Side-chain swaps in an antibody Fv modelled against a mercuric transport protein

The site on the mercuric transport protein periplasmic component, from Eubacteriales, posed a mixed chemical problem. Exposed phenylalanine, methionine and leucine side chains lay among lysines, so a binder had to cover nonpolar surface while accommodating positive charge. All structures and outcomes here were predicted rather than measured, and real binding may differ.

Target sequence: MKKIYALGDVTCSHCAQVMETKMSAIPGVTSAMISFKLKKVTVNMDDDKEAEVESQVLNLIENPVYCKTCPNR

Starting Fv: VH: EVQLVESGGGLVQPGGSLRLSCAASGFTFSDYEMNWVRQAPGKGLEWVSYIVKDGSATYYADSVKGRFTISRDNAKNSLYLQMNSLRAEDTAVYYCARDGEEEVRGYNIQFMEYWGQGTLVTVSS VL: DIVMTQSPLSLPVTPGEPASISCRSSQSVEFEEGLNLLDWYLQKPGQSPQLLIYLASKRASGVPDRFSGSGSGTDFTLKISRVEAEDVGVYYCMQSFSKPTFGQGTRLEIK

Predicted starting complex, target first:
């Protein structure tokens, strides 16, 4: 299944790439891709993993502690 | 009349630096997101960089990440590209492009609606 | 990165005849059903690129209605119903679903 999530302020391409990588590593995710011009992320996942995946995706969006600095600033 | 005029191109040695400018007129510059796109001689188009309206978020192609910095000065209606550690493969015409916007189903869809005339950057020994 | 592949790379046409250009993406550029983040640009000789089509099928302002775009997901087509001399140039598709990438270009010429 495919779900689209709104992104907050992603300040640089480094943090966007880190977020994509972390989302893609969630069990049950087949792909995650940020549309930075639209401020959205598209996540494809196994149909039977929706609740587990969504909880982790929303946590990554809401708690960006994994990327504290933008090295390309 | 919407106008975008690039400047600052020229001949530079590998490892050198160059700063491109794009002067905007005929529209409210701060209302629009901006791009740099390049075209190597005889080659196709390559998107380089993107900056949001207030300059708070910037995005880069992997080929230039860490070497190029996009910025804007909305008070001066100007877009910039600082290019450092230049390589031969950076030789290209550099265009600035203004995103048009259309709201569709609650999404703000963007497309590169207006382009400047370009400025040539040549990186050669 | 999403790879955009155009065919043909060179397209000689007789004036007044139709032309068709194919663009394929390595993965879907359909953001939501019916919303394909696929644009077409024309670069006329000696000029900067100009937008022709956005959202796969919408004509940009001032673009003649002989230009039309269609397709979804990974397969897209630009059609010119009757080619005119002013249509000569290189046509590029581009996706903005992710980091923007262009096709390699299709050079349209009058034969």

Binder residues are labelled VH or VL, and unlabelled residues belong to the target. Numbering is sequential along each chain. In the starting model, VH Trp47, VH Tyr50, VH Tyr59, VL Lys99 and VL Pro100 surrounded Phe36, while VH Asp99 formed a salt bridge with Lys37. Each mutant was made from and compared with the current lead, initially this Fv.

1. VH N108R with VL E32Q/S98D/K99Y was predicted to destabilize the complex. In CDR-L3, VL Ser98 had rested against Met33 and VL Lys99 against Phe36, whereas the other two positions made little or no contact. A carboxylate beside methionine may have been unfavorable, but the mutant could not be placed reliably, leaving the cause open.

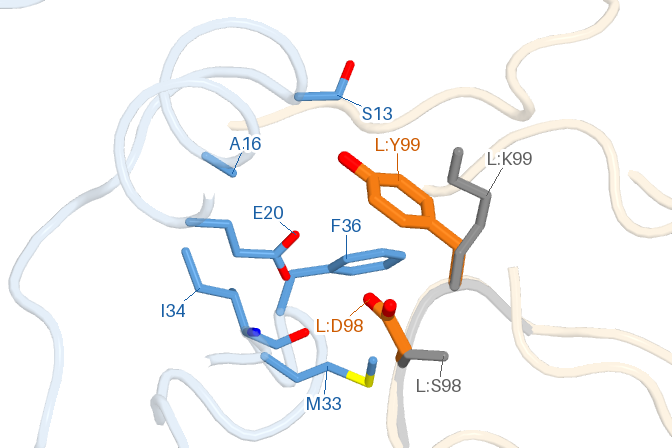
VL S98D/K99Y is overlaid on the earlier pose near Met33 and Phe36, with old side chains gray, new ones orange and target residues blue. In every panel, a dashed line is a polar contact in that particular model; the text follows the consensus of the predictions, so the two can differ.

2. VL S98L/P100Q was expected to give a much weaker binder. The original CDR-L3 residues had contacted Met33 and Phe36, respectively, and no dependable binding mode emerged without them. Exchanging a rigid proline for a flexible, polar glutamine plausibly disturbed the enclosure of Phe36, although that swap was not isolated.

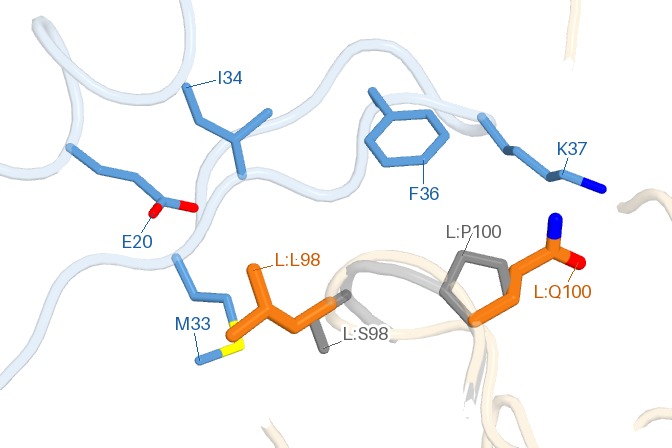
VL S98L/P100Q is overlaid on the earlier pose beside Met33, Phe36 and Lys37.

3. The predicted effect of VH S56F with VL L37V was negative. VH Ser56 in CDR-H2 had only grazed Thr11, while VL Leu37 in CDR-L1 had lain against Leu38. The mutant's placement was uncertain, and added bulk in one loop could not be separated from reduced bulk in the other.

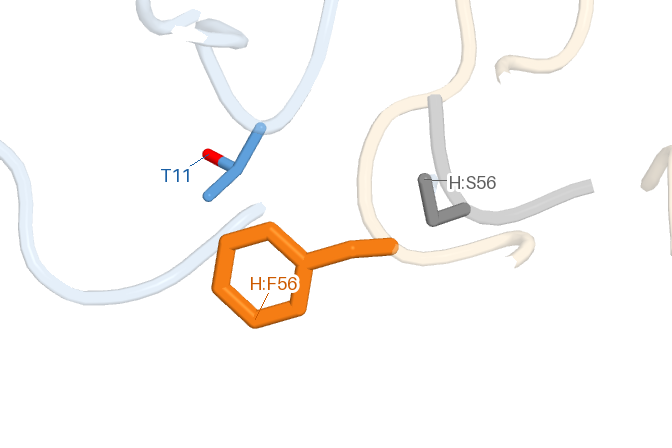
VH S56F is shown beside Thr11.

4. VH Y107D was predicted to stabilize the complex and became the current lead. The CDR-H3 tyrosine had leaned on Lys40, whereas aspartate formed a salt bridge with it. Pairing the lysine's charge apparently outweighed the loss of packing here, between VH Tyr59 and Ser13, and between VL Ile2 and Met33.

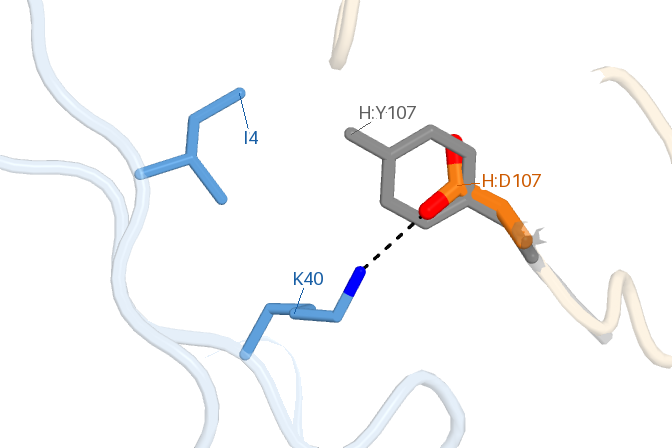
VH Y107D is shown with Ile4 and Lys40.

5. VH N35Y/Y50F with VL S98H/P100R was far less likely to bind, by the model. VH Asn35 in CDR-H1 had hydrogen-bonded to Lys37, VH Tyr50 in CDR-H2 had contacted Phe36 and Lys37, and the VL pair had met Met33 and Phe36. The new geometry was unresolved, but crowding or extra positive charge near Lys37 may have contributed.

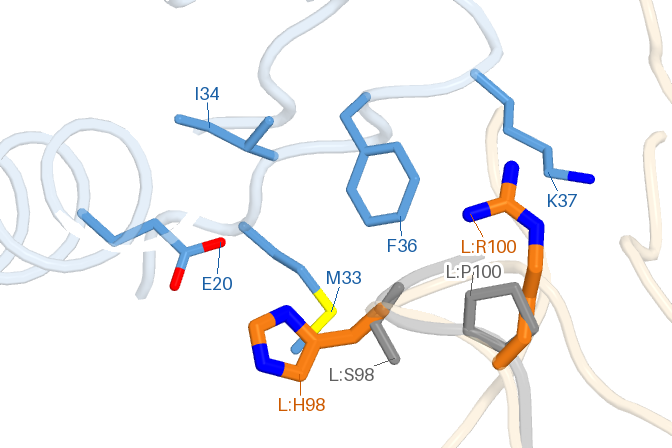
VL S98H/P100R is overlaid on the earlier pose near Met33, Phe36 and Lys37.

6. VH T58K with VL L37V/S98V/K99R was expected to give a stronger binder, and all four swaps were kept. VH Lys58 in CDR-H2 retained the backbone hydrogen bond to Thr11, lost that to Ser13 and lay against Arg73. VL Val37 drew back from Leu38, while VL Val98 and VL Arg99 maintained contact with Met33 and Phe36. Elsewhere, VH Gln110 gained packing and a hydrogen bond at Lys37, so the benefit may have been partly indirect.

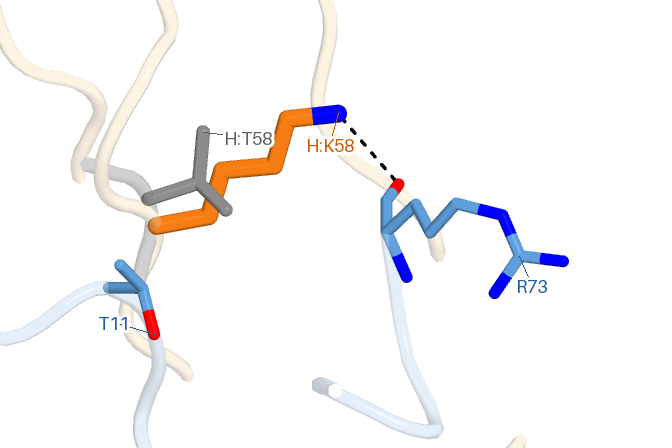
VH T58K is shown with Thr11 and Arg73.

7. VL P100G had a negative predicted effect. Glycine gave up the proline's contact with Phe36, and VH Gln110 lost its hydrogen bond to the Lys37 backbone. A new salt bridge between VL Arg99 and Glu20 did not compensate. The proline ring probably supplied both nonpolar surface and a restraint on CDR-L3.

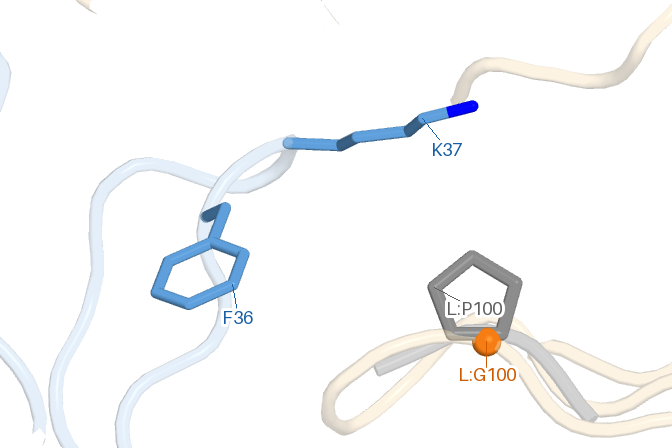
VL P100G is shown beside Phe36 and Lys37.

8. VH K58G with VL S96A was predicted to destabilize the complex greatly. VH Gly58 made a backbone hydrogen bond to Ser13 in place of the contacts with Thr11 and Arg73, while VL position 96 stayed at the fringe of Lys37. VH Gln110 disengaged from Lys37, although VH Glu33 gained a salt bridge with Lys39. Glycine may have loosened the backbone pairing of CDR-H2.

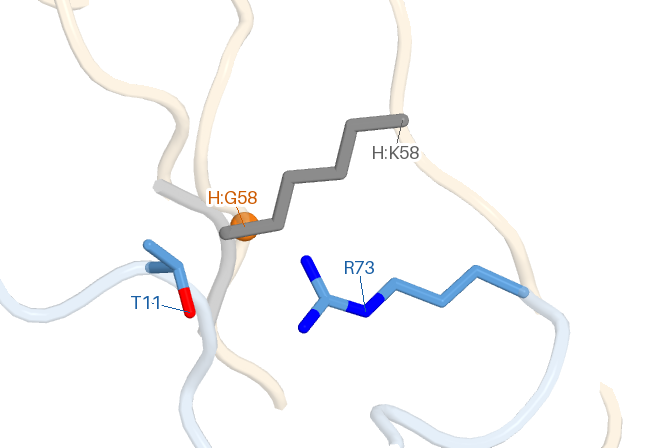
VH K58G is shown with Thr11 and Arg73.

9. VH A57S/I109V left predicted binding essentially unchanged and was not retained. In CDR-H2, serine kept the alanine's contact with Thr11 and traded packing against Asp9 for a hydrogen bond to the Val10 backbone, perhaps an even exchange. Either residue at VH position 109 in CDR-H3 only brushed Leu38.

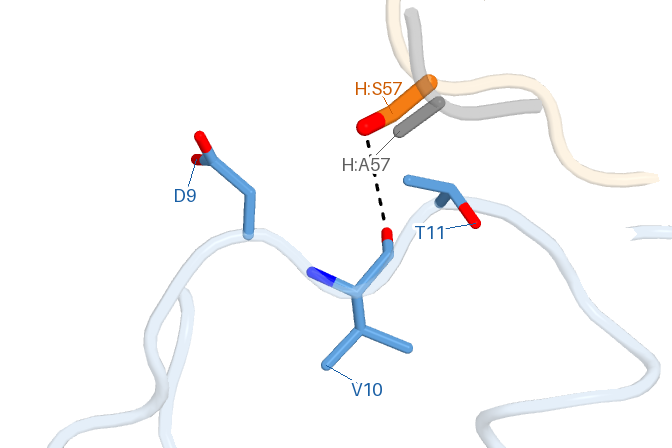
VH A57S is shown with Asp9, Val10 and Thr11.

10. VL Q27Y/F31W, in CDR-L1, was less likely to bind, by the model. VL Tyr27 made fuller contact with Met33, but VL Trp31 kept only Ile4 and Leu38 of the phenylalanine's partners, losing Lys40. VH Gln110 also released Lys37. The larger indole may have fitted this patch less well.

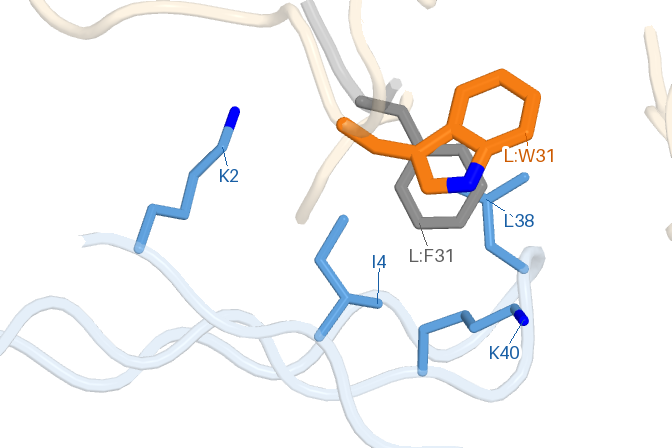
VL F31W is shown among Lys2, Ile4, Leu38 and Lys40.

11. The predicted effect of VL V98Y was neutral, so the current lead stood. Valine had contacted only Met33, whereas tyrosine also reached Ile34 and hydrogen-bonded to Glu20, and VL Gln27 gained contact with Met33. These added contacts did not explain the lack of improvement.

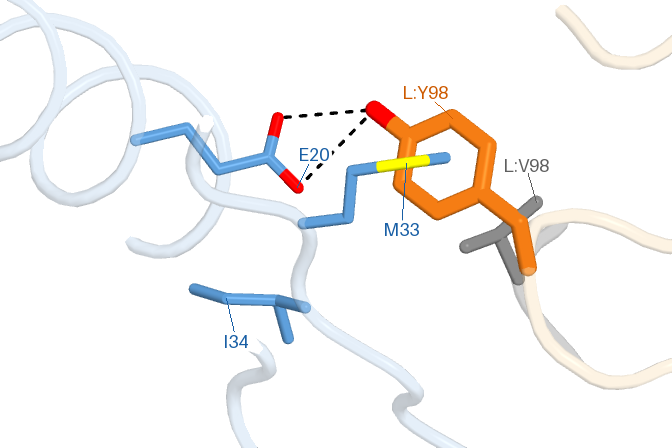
VL V98Y is shown with Glu20, Met33 and Ile34.

12. VH D99E with VL E32L was predicted to stabilize the complex, and both swaps were carried forward. VH Glu99 in CDR-H3 preserved the salt bridge to Lys37, which gained contact with VL Ser96 but lost hydrogen bonds to VH Asn35 and VH Gln110. VL Leu32, like the glutamate before it, scarcely reached Ile4. Either the longer acid or a nonpolar neighbor for Ile4 could have helped; the contacts did not settle which.

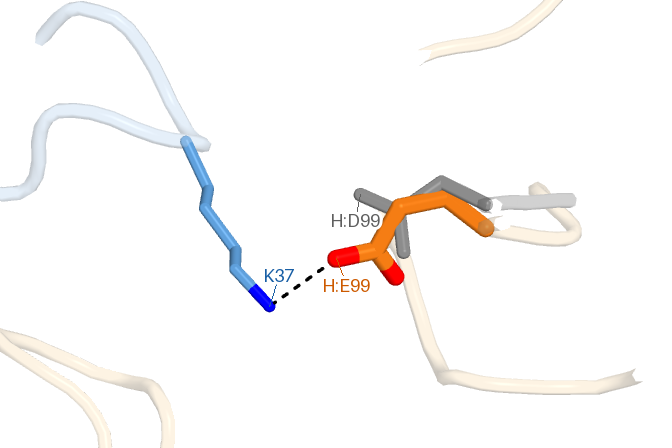
VH D99E is shown beside Lys37.

13. VH N35Y with VL V98S was expected to give a far weaker binder. VH Asn35 had been marginally in contact with Lys37, and VL Val98 with Met33, Ile34 and Ser35. As with mutant 5, which shared VH N35Y, no trustworthy complex was obtained, suggesting too little room for tyrosine near Lys37.

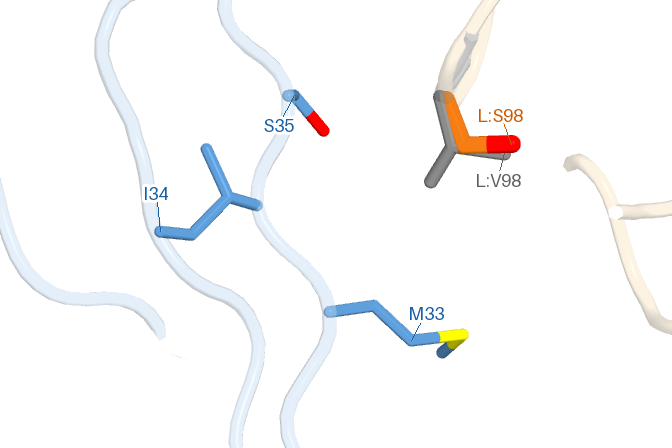
VL V98S is overlaid on the earlier pose beside Met33, Ile34 and Ser35.

14. VL V98S/R99W had a positive predicted effect and became the current lead. VL Arg99 had contacted Phe36 alone, whereas tryptophan also covered Ala16, Gln17 and Ile34 and hydrogen-bonded to Ser13. VL Ser98 stayed peripheral, and VL Ile2 and VL Phe97 regained Met33. The indole's reach from loop to helix offered a plausible explanation, though neither swap was tested alone. Tolerance of VL V98S here further implicated VH N35Y in mutant 13.

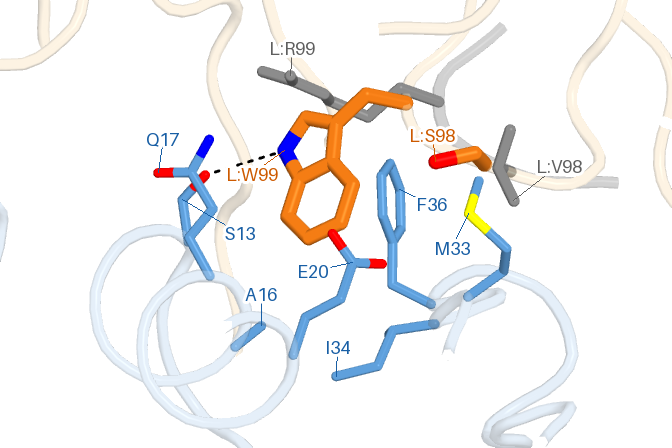
VL V98S/R99W is shown with Ser13, Ala16, Gln17, Ile34 and Phe36.

15. VH S56N/Y59W/D107E/I109P was much less likely to bind, by the model. VH Tyr59 had hydrogen-bonded to the Val10 backbone and contacted Cys12, Ser13 and Phe36, and VH Asp107 had paired with Lys40; the other two positions were peripheral. No reliable arrangement was found. Loss of the tyrosine hydroxyl or distortion of CDR-H3 by proline was a possible cause.

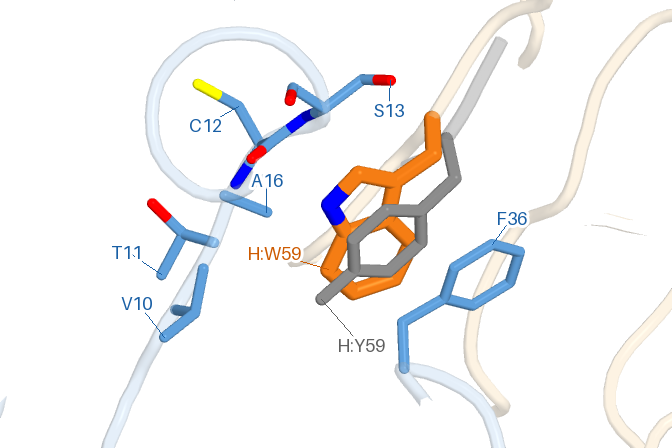
VH Y59W is overlaid on the earlier pose near Val10, Cys12, Ser13 and Phe36.

16. VH Y50G/Y59T with VL L32R/S96V had a strongly negative predicted effect. VH Gly50 lost contact with Phe36 and Lys37, and VH Thr59 kept only Phe36. VL Arg32 still met Ile4 but brought positive charge near Lys40, while VL Trp99 lost Ser13 and Ile34. Gains elsewhere, including a backbone hydrogen bond from VL Val96 to Ser35, apparently could not offset the missing rings and likely repulsion.

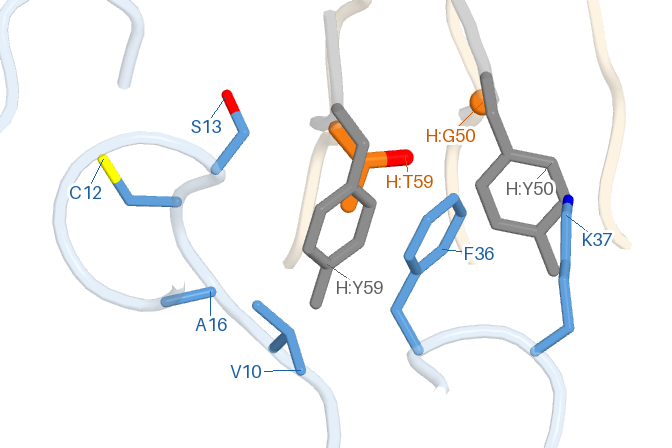
VH Y50G/Y59T is shown with Val10, Cys12, Ser13, Phe36 and Lys37.

Mutant 14 was the best overall and was expected to be a far stronger binder than the starting Fv, with a confidently modelled interface. It carried VH T58K/D99E/Y107D and VL E32L/L37V/K99W, VL position 98 having returned to serine.

Final Fv: VH: EVQLVESGGGLVQPGGSLRLSCAASGFTFSDYEMNWVRQAPGKGLEWVSYIVKDGSAKYYADSVKGRFTISRDNAKNSLYLQMNSLRAEDTAVYYCAREGEEEVRGDNIQFMEYWGQGTLVTVSS VL: DIVMTQSPLSLPVTPGEPASISCRSSQSVEFLEGLNVLDWYLQKPGQSPQLLIYLASKRASGVPDRFSGSGSGTDFTLKISRVEAEDVGVYYCMQSFSWPTFGQGTRLEIK

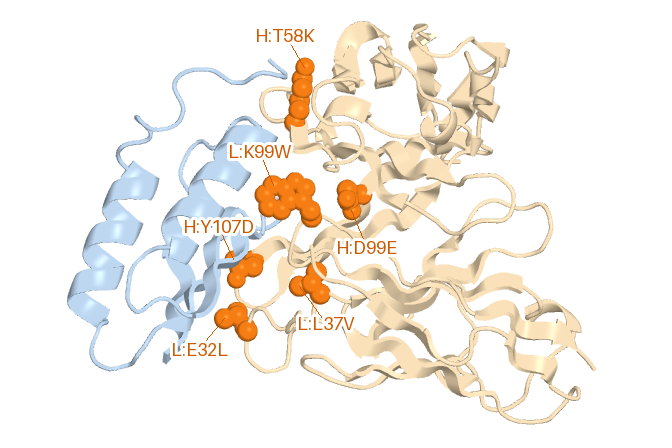
The final complex is shown with the target pale blue, the binder pale orange and side chains differing from the start as orange spheres.

The predictions favored enclosing Phe36 with rings: VH Trp47, VH Tyr50, VH Tyr59, VL Pro100 and VL Trp99, the last also reaching the helix. They favored acids facing the lysines, with VH Glu99 at Lys37 and VH Asp107 at Lys40. At the edges, the preferred design set nonpolar VL Phe31 and VL Leu32 against Ile4 and VL Phe97 against Met33, and paired the backbone of VH Lys58 with Thr11 and Ser13. VL position 98 tolerated serine, valine or tyrosine. The predictions argued against replacing VL Pro100 and, on evidence from combined swaps only, against tyrosine at VH position 35, glycine at VH position 58, replacing VH Tyr50, VH Tyr59 or VL Phe31, and adding positive charge beside Lys40.